# Binding a lipid-recognition protein from Hermetia illucens

A glutamate sits in a strand rich in valine and leucine, a negative charge in a largely greasy stretch of the binding site. It belongs to the target, an MD-2-related lipid-recognition domain-containing protein from Hermetia illucens. The binder is a 64-residue miniprotein with two helices joined by an acidic loop. All structures and outcomes here are model predictions, and none comes from an experiment.

Target sequence: MFAEKPLVFLFFLNLIGCSKGLNPMFCARLVSVKEWNDYNYVNFTISPQTVNSTIKYDPTIDVKQDVMQCYIAIEGYMESKGRKLTVVNEVLDLCAIFAGKEMNIMTLLILMPFRQVRTMPQKCPVKKGFYFAKDVVMDTSQYPTVLPEAVFTVKVKLMLNQKDDMKTVYRATVVGQAKRISRRKSCSNIKV

Starting binder: MIKLTEEELEIIQFSLYYLFFYILRKYADSDDDDDDDDFEKLEKLTKLKSKIQKKLNEIYKEQQ

Every swap is made in the binder. Each mutant is compared with the baseline, the best design so far, and its swaps are carried forward only if it becomes the new baseline.

## The end of helix 1 and the face of helix 2

Problem: What does A28S, a hydroxyl added at the end of helix 1, do?

Solution: Computed binding is essentially unchanged. The binder's Ala28 only grazes the target's Lys81, while serine rests against the target's Pro148. That small contact appears to add little.

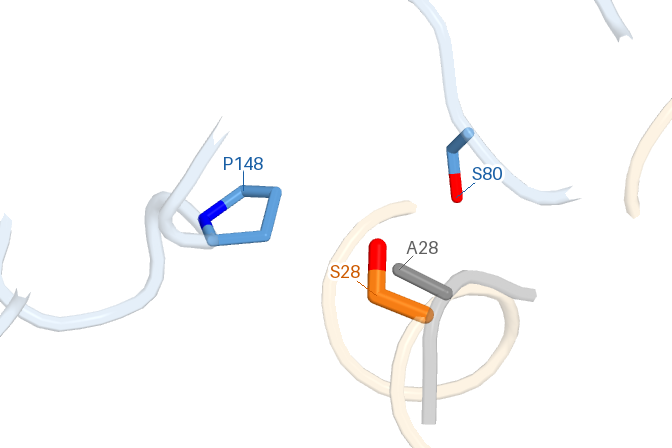
A28S near the target's Ser80 and Pro148, with the old side chain gray, the new one orange and target residues blue. Throughout, dashed lines are the polar contacts of just the one model drawn; the description keeps to bonds found in a majority of the models.

Problem: How does S50F/Y60E, in helix 2, fare?

Solution: It is predicted to destabilize the complex severely, and no reliable pose emerges. In the baseline, Ser50 hydrogen-bonds to the backbone of the target's Asn89, and Tyr60 lies against the target's Ala96 and Lys101. Phenylalanine cannot make that bond and glutamate has no ring to pack, so either swap could be responsible.

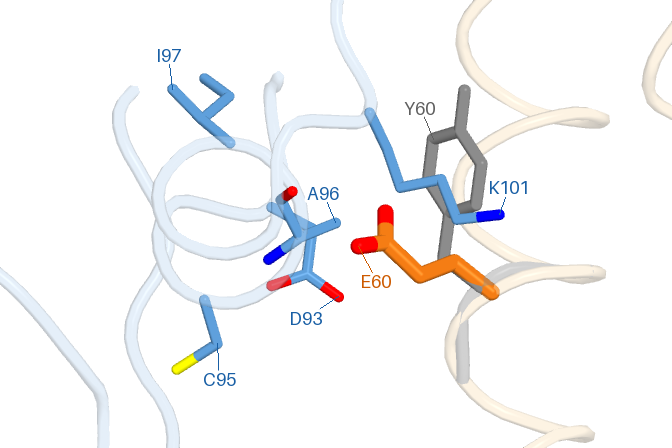
Y60E laid onto the earlier pose, near the target's Asp93, Ala96 and Lys101.

Problem: What follows from A28E/T46V, with a swap in each helix?

Solution: The mutant outperforms in silico and becomes the baseline. Glu28 hydrogen-bonds to the target's Ser80 and packs against its Pro148. Val46 keeps threonine's packing on the target's Thr86 but gives up the bond to its backbone. Elsewhere, the binder's Gln13 and Lys49 lose hydrogen bonds. Glutamate's reach or valine's greater hydrophobicity may outweigh these losses, but the two cannot be separated.

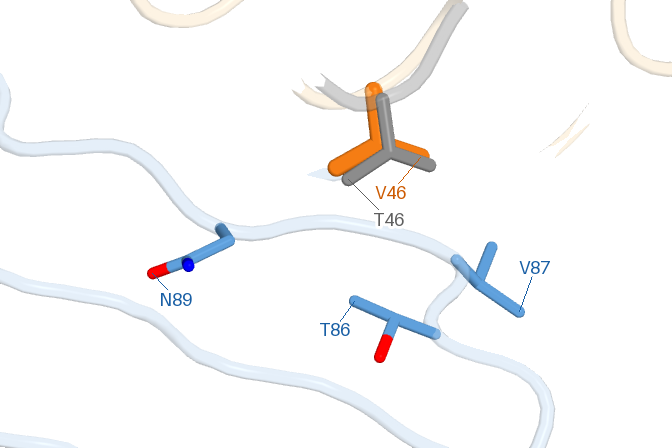
T46V beside the target's Thr86, Val87 and Asn89.

## The middle of helix 1

Problem: What is the effect of L24P?

Solution: Computed binding goes down sharply, leaving no trustworthy pose. The binder's Leu24 only brushes the target's Met78, Leu85 and Pro148, so lost contacts explain little. Proline lacks a backbone amide hydrogen and probably disrupts the helix.

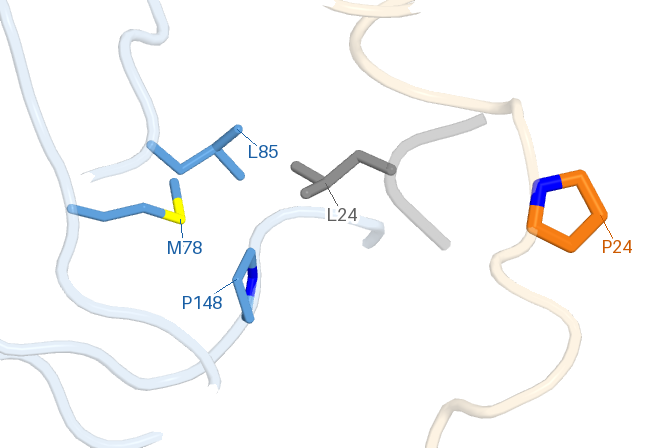
L24P laid onto the earlier pose, near the target's Met78, Leu85 and Pro148.

Problem: How does F21N, from aromatic to small and polar, compare?

Solution: It is expected to reduce affinity greatly. The binder's Phe21 nestles among the target's Met106, Pro144, Val146 and Leu147, whereas asparagine just skims Leu147. This isolated swap suggests that the hydrophobic patch needs a large nonpolar partner.

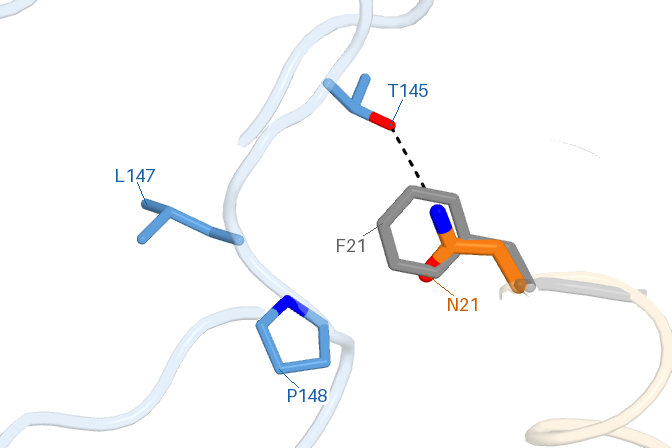
F21N near the target's Thr145, Leu147 and Pro148, with the old binder laid onto the new pose.

Problem: What happens when Y17F/L56H removes a hydroxyl in helix 1 and adds an imidazole in helix 2?

Solution: The mutant underperforms in silico. Tyr17 hydrogen-bonds to the target's Glu90 and Asn104, while phenylalanine settles among the target's Ile105, Met106, Leu109, Pro144 and Leu147. His56 meets the target's Met103, where leucine hardly reached the surface. The pose shifts, and the binder loses its Glu6 salt bridge and Asn57 hydrogen bond. The new packing apparently fails to compensate, though neither swap can be singled out.

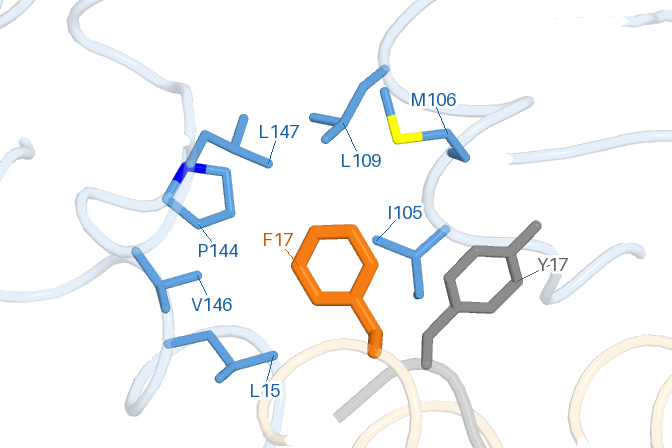
Y17F among the target's Ile105, Met106, Leu109, Pro144 and Leu147.

Problem: What about Y17L/D35Y, which also alters the loop?

Solution: Computed binding holds about level. Leu17 gives up tyrosine's hydrogen bonds and packs against the target's Ile105. Asp35 scarcely reaches the target's Arg83, while Tyr35 leans on its Lys81. Either the bonds from Tyr17 are dispensable or the new contacts offset their loss.

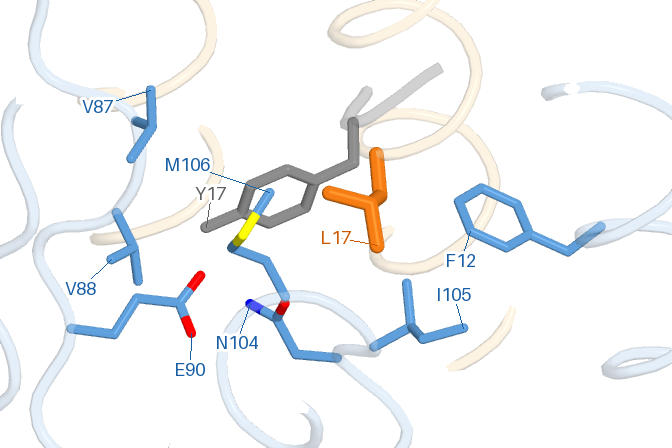
Y17L near the target's Glu90, Asn104, Ile105 and Met106.

Problem: How does the complex respond to F20D/S50G, one swap per helix?

Solution: A large drop in affinity is expected, and the pose becomes uncertain. The binder's Phe20 covers the target's Val87, a poor neighbor for a charged aspartate. Ser50 barely meets the target's Asn89 in this baseline, but glycine could loosen helix 2. Both may contribute.

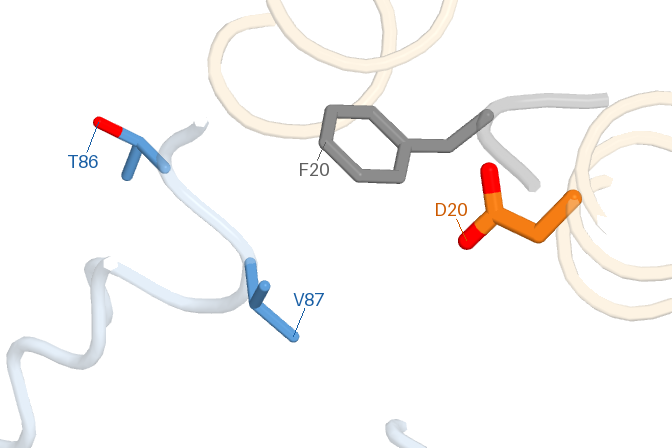
F20D beside the target's Thr86 and Val87.

## Around the target's Glu90 and Glu102

Problem: What comes of putting rings into helix 2 with K49H/Q53Y?

Solution: The mutant underperforms badly in silico, with no dependable pose. In the baseline, Lys49 forms a salt bridge with the target's Glu90, and Gln53 packs against the target's Leu92. Histidine is shorter than lysine and mostly neutral, and tyrosine may be too bulky here.

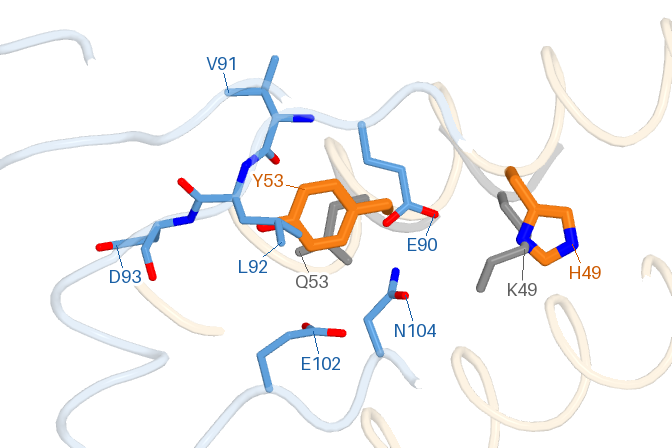
K49H/Q53Y laid onto the earlier pose, near the target's Glu90, Leu92 and Glu102.

Problem: What does Q13R, a positive charge in helix 1, do?

Solution: It is predicted to stabilize the complex and becomes the baseline. Gln13 hardly contacts the target's Glu90, but arginine forms a salt bridge with the target's Glu102 and lies along its Asn104. The binder's Gln53 gains a hydrogen bond to that asparagine, while its Glu6 loses a salt bridge to the target's Lys101. A long cation seems to suit this acidic region.

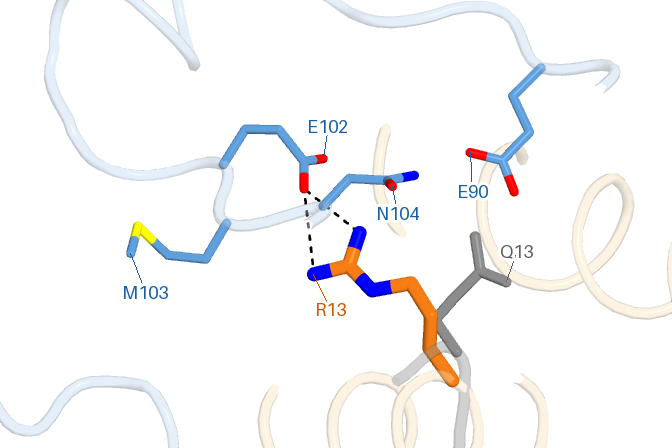
Q13R near the target's Glu90, Glu102 and Asn104.

Problem: How does L24Q/Q53N, with an amide swapped into each helix, perform?

Solution: Computed binding falls steeply, and no convincing pose is found. Gln53 now hydrogen-bonds to the target's Glu102 and Asn104 while packing on its Leu92, and the shorter asparagine may not span them. Glutamine at 24 also brings polarity near the target's Leu85, Val146 and Leu147, which leucine lightly touches. Either could matter.

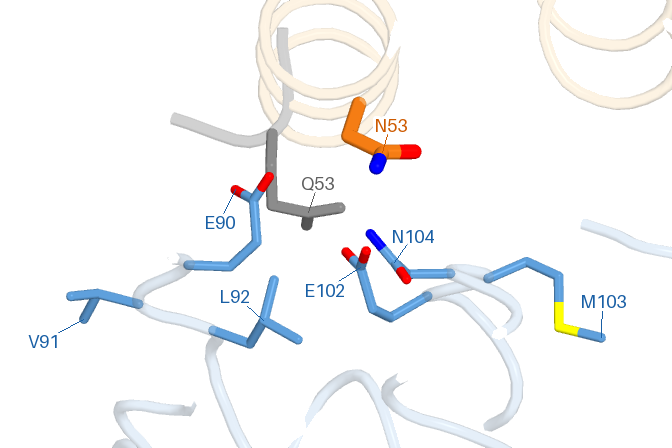
Q53N near the target's Leu92, Glu102 and Asn104.

Problem: What results from E10K/Y17N, a charge reversal and a ring removal in helix 1?

Solution: The pair is expected to enhance affinity and becomes the baseline. Glu10 only skirts the target's Lys101, while Lys10 hydrogen-bonds to its backbone. Asn17 abandons tyrosine's bonds to the target's Glu90 and Asn104 and packs against the target's Phe12, as the binder's Phe21 now does too. The credit cannot be divided, but together with the leucine mutant, this suggests that position 17 does not need tyrosine.

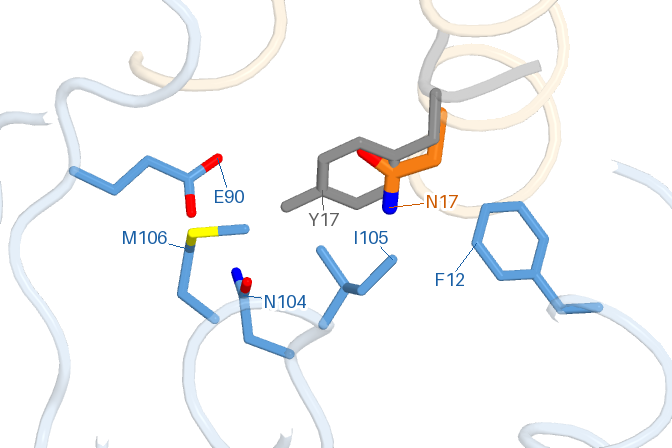
Y17N near the target's Phe12, Glu90 and Asn104.

Problem: Where does R13I/V46P, affecting both helices, leave the design?

Solution: Computed binding goes down. Ile13 makes no lasting contact, forfeiting arginine's salt bridge to the target's Glu102. Pro46 only grazes the target's Thr86, where valine packed, and the binder's Ser50 loses its hydrogen bond to the target's Asn89 backbone. Lost charge pairing and a distorted helix are both plausible causes.

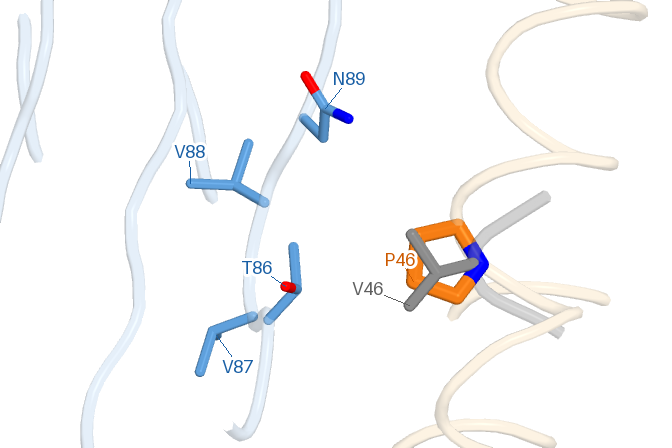
V46P beside the target's Thr86 and Asn89.

Problem: What happens with Q53E, which keeps the shape but adds a charge?

Solution: It is predicted to destabilize the complex greatly. The binder's Gln53 hydrogen-bonds to the target's Glu102 and Asn104, whereas glutamate ends up against the target's Glu90, a like charge. The binder's Lys10, Arg13 and Asn17 also lose contacts. Repulsion and the missing amide donor are the likely reasons.

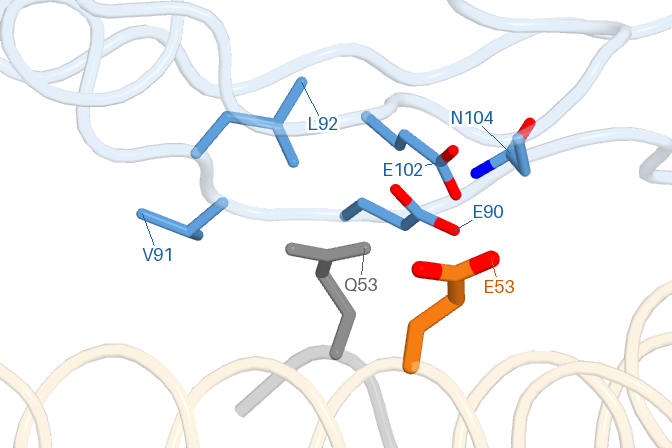
Q53E near the target's Glu90, Glu102 and Asn104.

## The flanks of the interface

Problem: What does exchanging cations in both helices through R25K/K49R do?

Solution: The mutant performs much like the baseline in silico. Lys25 packs on the target's Val146 just as arginine does. Lys49 has little contact in this baseline, while Arg49 pairs with the target's Glu90, bonds to its Val87 backbone and touches its Met106. The contacts do not explain why no gain follows.

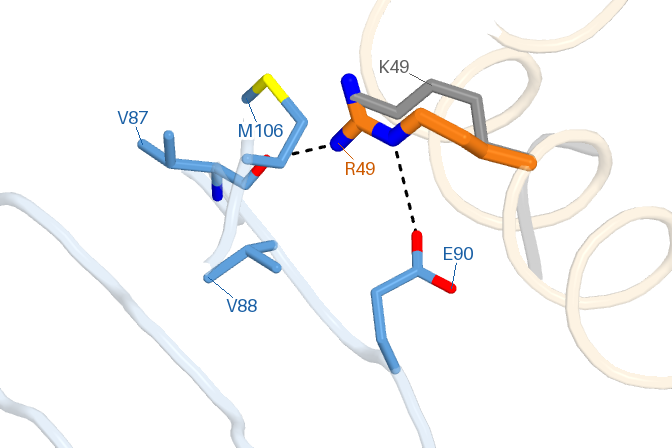
K49R near the target's Val87, Glu90 and Met106.

Problem: How does F14Y/R25M, in helix 1, turn out?

Solution: Computed binding goes down by a wide margin. Phe14 packs against the target's Phe12 and Leu15, but tyrosine merely brushes the target's Asn14 and Met103. Met25 loses arginine's hold on the target's Val146. The pose shifts, and the binder's Arg13 pairs with the target's Glu90. A hydroxyl may suit the nonpolar patch poorly, though the swap at 25 could also be responsible.

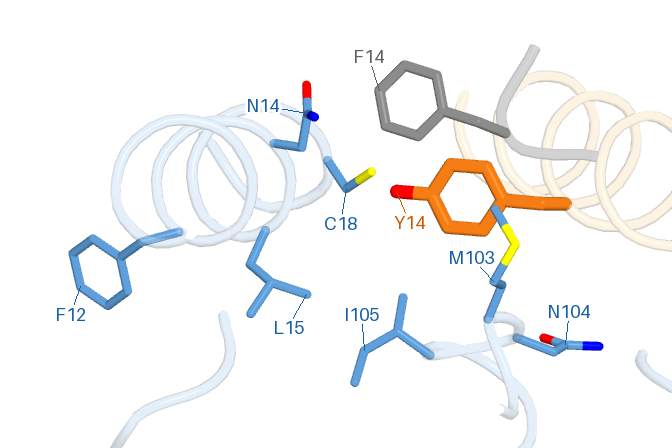
F14Y near the target's Phe12, Asn14, Leu15 and Met103.

## What this target wants

The best design carries E10K/Q13R/Y17N/A28E/T46V. It far outperforms the start in silico, and its interface is predicted with confidence.

Final binder: MIKLTEEELKIIRFSLNYLFFYILRKYEDSDDDDDDDDFEKLEKLVKLKSKIQKKLNEIYKEQQ

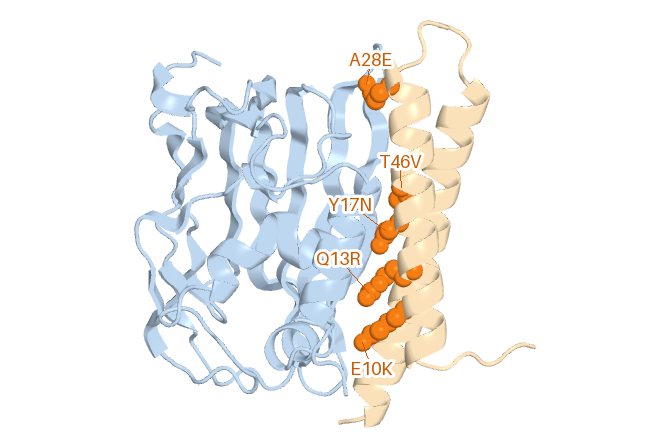
The final complex, with the target pale blue, the binder pale orange and the changed side chains as orange spheres.

The predictions favor a hydrophobic face on helix 1. Phe21 has the clearest support, packing against the target's Phe12, Ile16, Pro144 and Val146. The binder's Phe14, Phe20 and Leu24 extend that face, and its Phe39, Leu42 and Val46 cover the target's Leu85 and Thr86.

Near the target's Glu90 and Glu102, the predictions favor arginine at binder position 13 and a neutral glutamine at 53. Lys10 and Glu28 add hydrogen bonds, though each arrives with a partner swap. Position 17 accepts a smaller side chain, and lysine and arginine appear interchangeable at 25 and 49.

The predictions disfavor an acid at 53, a small polar residue at 21 and proline within the helices. Paired swaps also argue, less firmly, against adding polarity at 14, 20 or 24, or replacing Ser50 and Tyr60.